Client: The target is a TIGR01244 family phosphatase from Paracoccaceae, possibly just one domain of it. Its sequence is: MNIRKVASDIAVSDQLGPKDLPLVRSLGYRSVVCNRPDGESGDQPLFESVQTAAELSDIATRYLPIVSGAPTPDAIDEMRILIRELPKPILLYCRSGARSAMLVEAALAGRSDQ

The starting binder is a nanobody, numbered sequentially along its chain: QVQLQESGGGLVQAGGSLRLSCAASGTISRVYLSGWYRQAPGKQREWVAGIYSGGSTGYADFVKGRFTISRDNAKNTVFLQMNSLKPEDTAVYYCNRFYYRRGSTRAPWGKGTQVTVSS

Where does it sit?

Consultant: On a stretch of strand and loop from the target's Y63 to V67, which the binder's Y32, L33, Y52, F98 and S104 contact. The binder's framework Y37 and W47 meet the target's D38, and its Y100 rests against helical D74 and E78. All structures and outcomes here are computed, and none is confirmed by experiment.

Client: Each step is compared with the incumbent, the best design so far. Rate L33I in CDR1 with G103N in CDR3: helps, hurts, or neutral?

Consultant: Neutral, by prediction, so the incumbent stays. I33 keeps leucine's packing on the target's P65 but loses Y63, while N103, like glycine, only grazes the target. The binder gains F98 packing on F47 and an R106 salt bridge to E48, which may offset the loss.

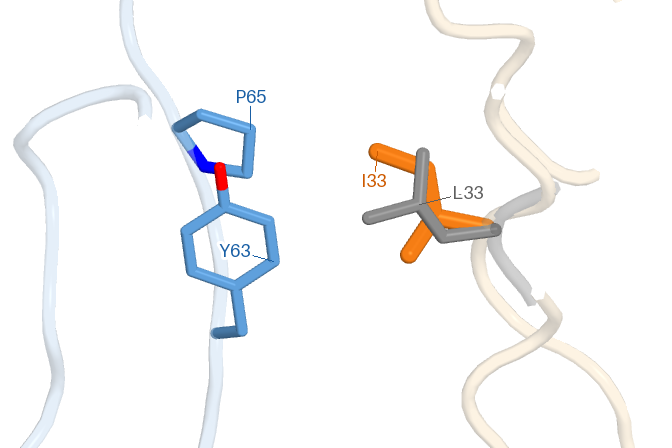
Overlay of L33I near the target's Y63 and P65, with the old side chain gray, the new one orange and target residues blue. Dashes in these pictures mark polar contacts in a single prediction; some don't hold up in repeat predictions, and the text doesn't count them.

Client: Will G103D alone let the binder engage the target more strongly?

Consultant: No, less strongly, the prediction says, and the variant has no reliable placement. G103 lies near the target's E78, I81 and L82, so an aspartate could be repelled by that glutamate.

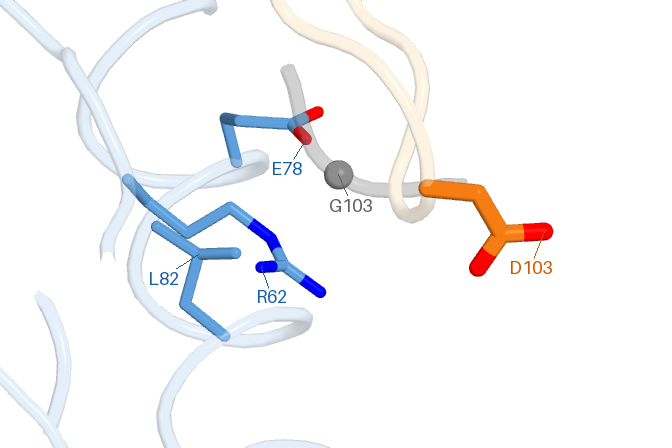
Overlay of G103D with the target's R62, E78 and L82.

Client: How would binding shift if the binder took on F98R in CDR3?

Consultant: It would likely weaken sharply. F98 packs against the target's Y63, and with arginine the complex is no longer modelled with confidence. A flexible, charged side chain is probably a poor substitute for that ring.

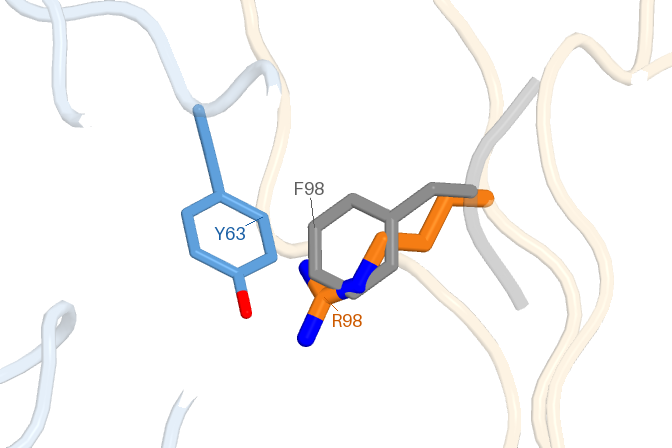
F98R beside the target's Y63.

Client: If you tried Y32F in CDR1 with S104G in CDR3, what would you anticipate?

Consultant: A predicted improvement, making this the incumbent. Both old residues hydrogen-bond to the target's Y63 backbone, and the swaps give that up. F32 keeps P65 but leaves L64, and G104 sits lightly against Y63. Meanwhile the binder's R30 gains a salt bridge to D74, and its Y37 packs on L46. The binder may be settling differently, but neither swap can be credited alone.

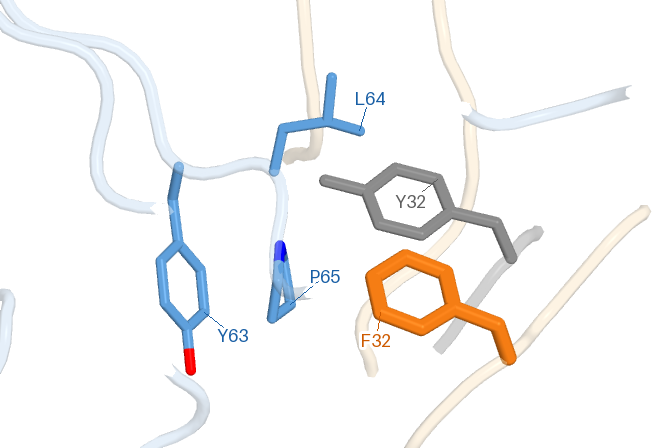
Y32F with the target's Y63, L64 and P65.

Client: How do you rate L33D with G104E?

Consultant: They hurt badly in the prediction, leaving no dependable pose. L33 and G104 both skim the target's Y63, and G104 is also near E78 and L82. Acids plausibly suit neither the nonpolar surface nor the nearby glutamate, though their effects cannot be separated.

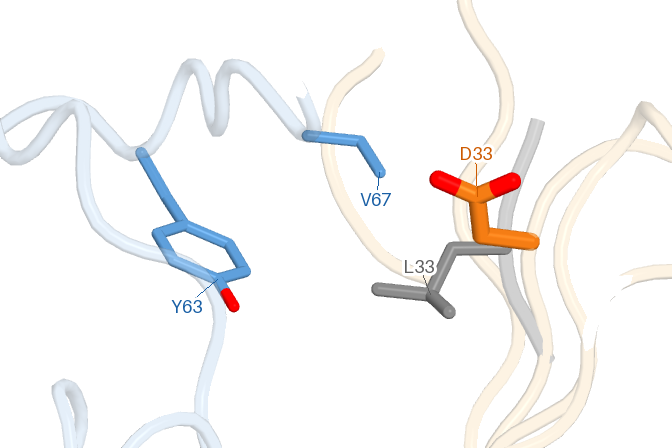
Overlay of L33D with the target's Y63 and V67.

Client: Will F32I with Y52K in CDR2 make the binder engage more strongly?

Consultant: Yes, much more strongly by prediction, and both carry forward. I32 packs on the target's P65 as phenylalanine does. K52 keeps tyrosine's packing on V67 and adds a hydrogen bond to its backbone, while the binder's L33 picks up P37. Lysine offers a nonpolar stem with a donor at its tip, which may suit this loop, but the gain belongs to the pair.

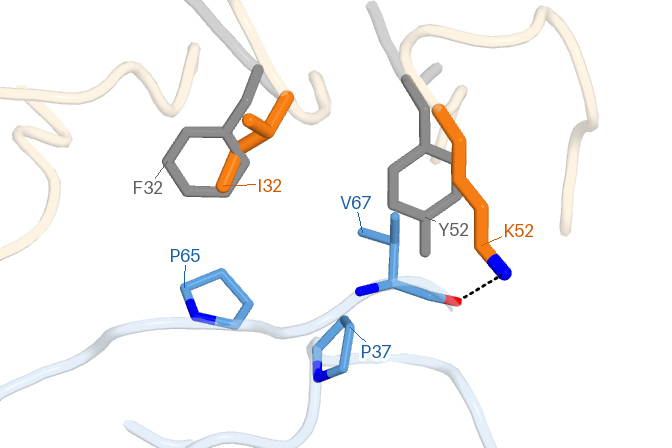
Y52K and F32I with the target's P37, P65 and V67.

Client: How would binding shift with F98S and R102Q, both in CDR3?

Consultant: It would likely weaken a great deal. S98 gives up packing on the target's Y63 and only brushes P65. R102 packs on I81 and forms a salt bridge with E85, whereas Q102 holds no lasting contact. The binder's G103 also loses its backbone hydrogen bond to E78. Either swap could be responsible.

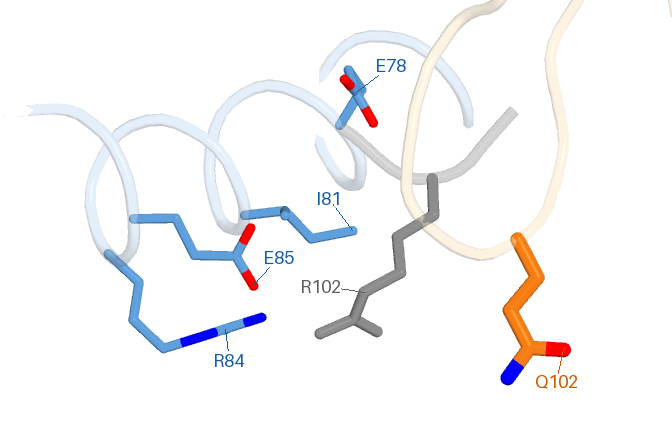
R102Q with the target's E78, I81, R84 and E85.

Client: What would you anticipate from K52N with R101A in CDR3?

Consultant: A steep predicted decline, with no trustworthy pose. Asparagine may be too short to reproduce lysine's hold on the target's V67. R101 has only marginal contact with E78, but alanine removes a positive charge near that acid, so it could contribute too.

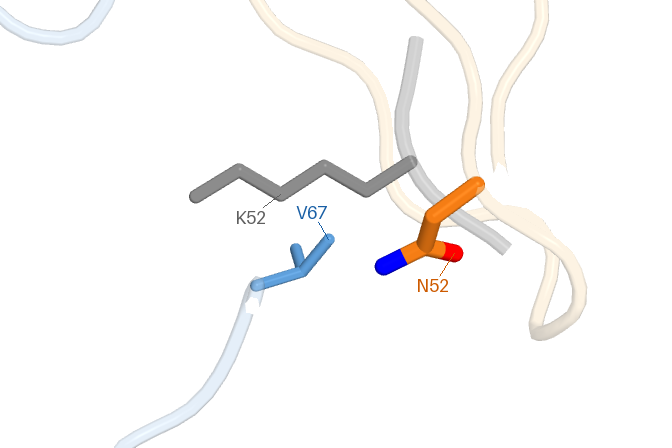
K52N beside the target's V67.

Client: Rate L33V: helps, hurts, or neutral?

Consultant: It hurts, as modelled. L33 packs on the target's P37 and P65, while V33 keeps no consistent contact. Valine is still nonpolar but shorter, which suggests that reach matters here.

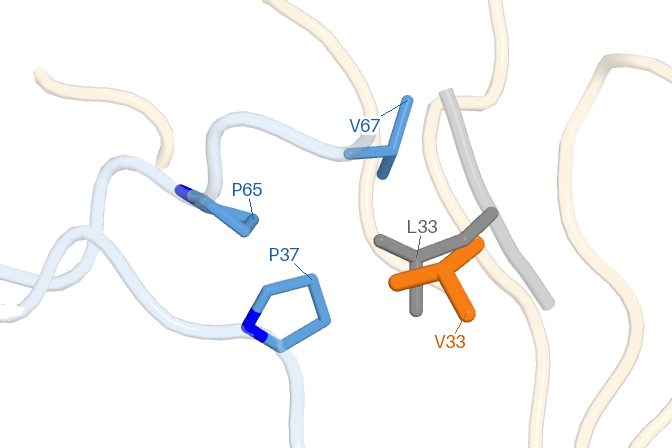
L33V with the target's P37, P65 and V67.

Client: Will R102T let the binder engage more strongly?

Consultant: Yes, more strongly in the prediction, and it becomes the incumbent. Arginine's contacts with the target's I81 and E85 go, as does its like-charge proximity to R84. The backbones of T102 and the binder's R101 now hydrogen-bond to E78, G104 pairs backbone to backbone with Y63, and framework W109 bonds to E48. The binder's R30 lets go of D74, and L33 of P37. A compact residue seems to let CDR3 seat its backbone, outweighing the lost salt bridges.

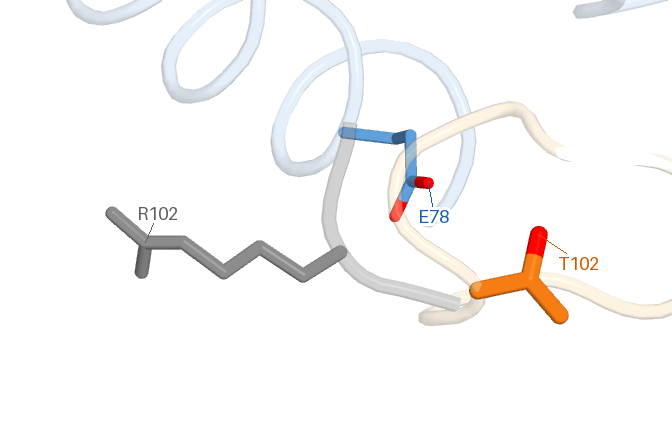
Overlay of R102T beside the target's E78.

Client: How would binding shift if the binder took on G104S, restoring the starting residue?

Consultant: It would likely weaken. Glycine's backbone bonds to the target's Y63 and E78 give way to a faint touch on R62. The binder's R106 loses its salt bridge to D38, although R30 regains D74. Even a small side chain appears to disturb this close fit.

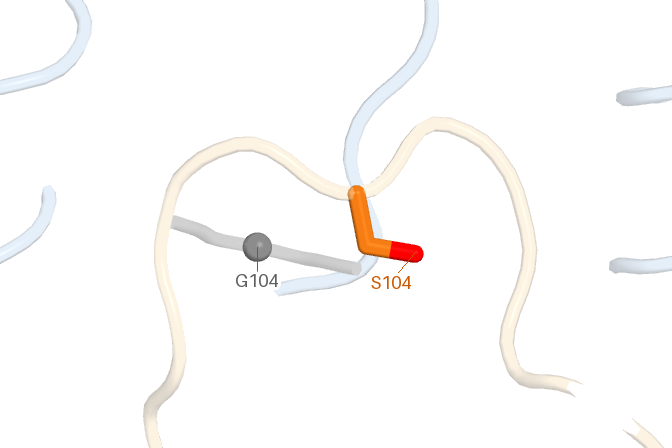
Overlay of G104S, with no target residue near enough to be drawn.

Client: If you tried L33M with G103R, what would you anticipate?

Consultant: Essentially no predicted change, so neither is kept. M33 retains leucine's packing on the target's P65 and V67 and adds P37. R103 preserves glycine's backbone bonds to R62 and E78, adding packing on I81 and a salt bridge to E85. The contacts do not explain why these additions bring no gain.

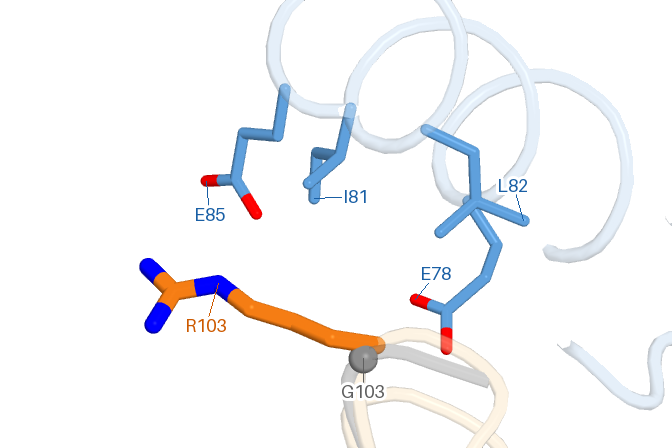
G103R with the target's E78, I81, L82 and E85.

Client: How do you rate T102V?

Consultant: It is predicted to hurt severely. V102 merely brushes the target's E78 and I81. The backbone bonds from binder positions 101 and 102 to E78 vanish, and F98 slips off L64. Valine has nearly threonine's shape, so the hydroxyl probably matters, perhaps by supporting the loop's conformation.

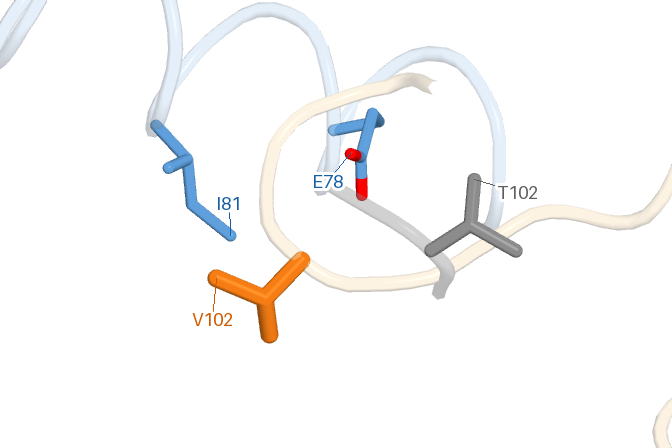
Overlay of T102V with the target's E78 and I81.

Client: Will G103W let the binder engage more strongly?

Consultant: No, far less strongly, according to the prediction. W103 loses glycine's backbone bonds to the target's R62 and E78. The binder's G104 parts from Y63 and F98 from L64, though R30 recovers D74. Since arginine is tolerated here alongside L33M, the trouble may be rigid bulk more than length.

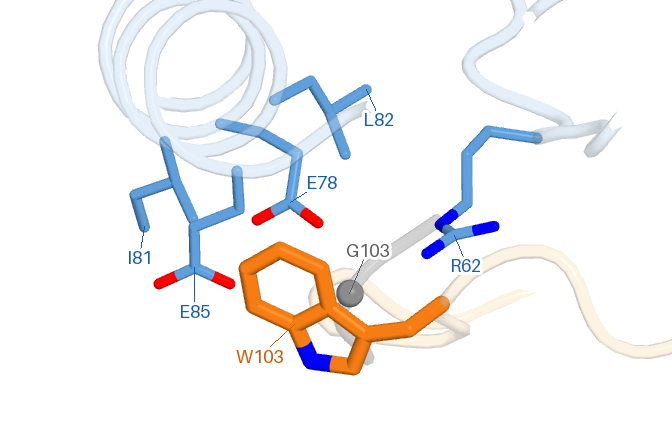
G103W with the target's R62, E78, I81, L82 and E85.

Client: How would binding shift with G103Y and G104R?

Consultant: It would likely weaken greatly, and no convincing pose emerges. Between them, these glycines bond through their backbones to the target's R62, Y63 and E78. Large side chains on both plausibly prevent so close an approach.

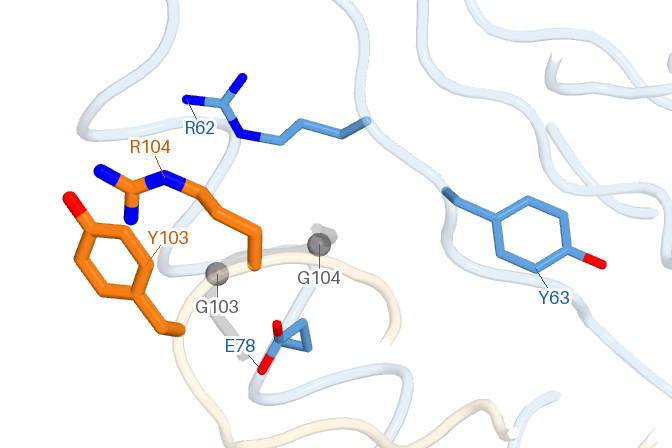
Overlay of G103Y and G104R with the target's R62, Y63 and E78.

Client: What would you anticipate from G103D on the present incumbent?

Consultant: A large predicted decline. D103 has no stable contact where glycine bonds to the target's R62 and E78. The binder's R101 and G104 lose E78 too, and G104 loses Y63, with only L33 gaining P37. Repulsion from E78 would fit both aspartate results.

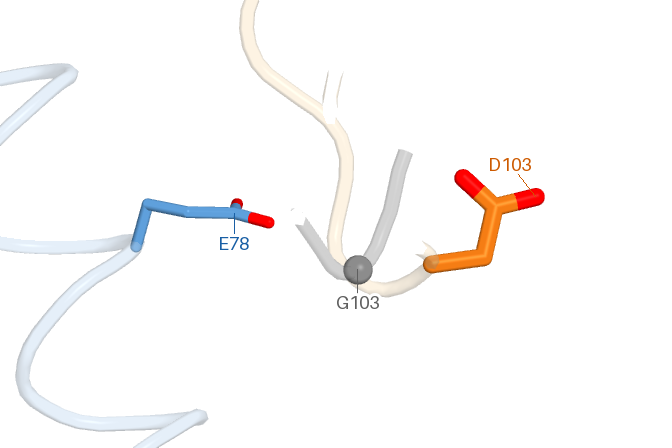
G103D beside the target's E78.

Client: Rate T105Y with R106S, both in CDR3.

Consultant: They hurt heavily in the prediction, and the binder's placement becomes uncertain. T105 hardly meets the target's R62, but R106 forms a salt bridge with D38 and both packs on and hydrogen-bonds to Y63. Serine cannot supply that charge or reach, though crowding by tyrosine may also matter.

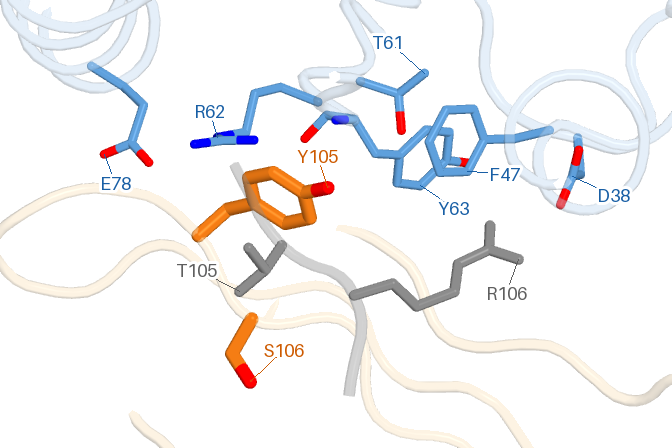
Overlay of R106S and T105Y with the target's D38, R62 and Y63.

Client: Will F98L with Y100M in CDR3 make the binder engage more strongly?

Consultant: No, less strongly, as computed. L98 keeps the target's Y63 and P65 but loses L64. M100 keeps D74 but loses L64 and A75. The binder's L33 and K52 also stop packing on V67. The aromatic rings seem to cover this surface better, at least as a pair.

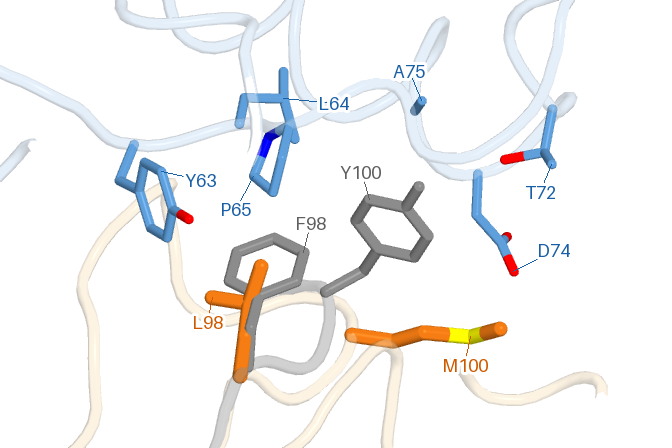
Y100M and F98L with the target's Y63, L64, P65, D74 and A75.

Client: Which design comes out best overall?

Consultant: The one carrying Y32I, Y52K, R102T and S104G. It is predicted to bind far better than the start, with a confidently modelled interface. Its sequence is: QVQLQESGGGLVQAGGSLRLSCAASGTISRVILSGWYRQAPGKQREWVAGIKSGGSTGYADFVKGRFTISRDNAKNTVFLQMNSLKPEDTAVYYCNRFYYRTGGTRAPWGKGTQVTVSS

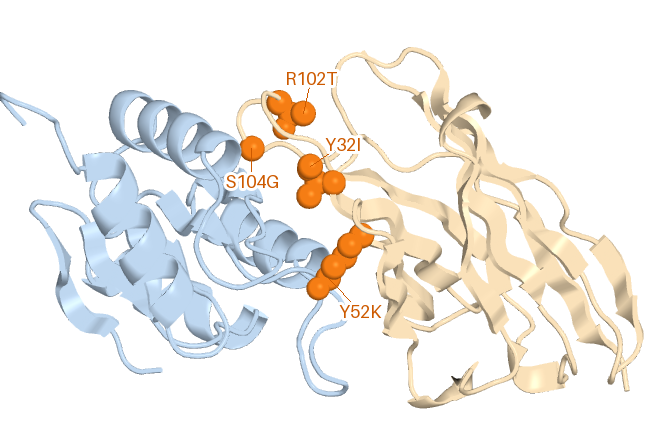
The whole final complex, with the target pale blue, the binder pale orange and side chains that differ from the start as orange spheres.

Client: So what does this target want from a binder?

Consultant: The predictions favor a CDR3 that lays its backbone, from R101 to G104, against the target's R62, Y63 and E78. That is best served by threonine at binder position 102 and glycine at 104. Glycine suffices at 103, where arginine also appears tolerated.

They also favor nonpolar cover for the target's Y63 to V67, from the binder's aromatic F98 and Y100, I32 and a side chain with leucine's reach at 33. K52 supplies a long donor for the V67 backbone, and R106 a positive charge for D38, though both are judged from paired swaps. In the framework, untested here, Y37 and W47 meet the target's D38, while R45 and W109 meet E48.

The predictions argue against aspartate or a bulky ring at binder position 103, a side chain at 104, valine at 33 or 102, and arginine at 98. On this surface, extra salt bridges appear to be worth less than keeping the CDR3 backbone seated.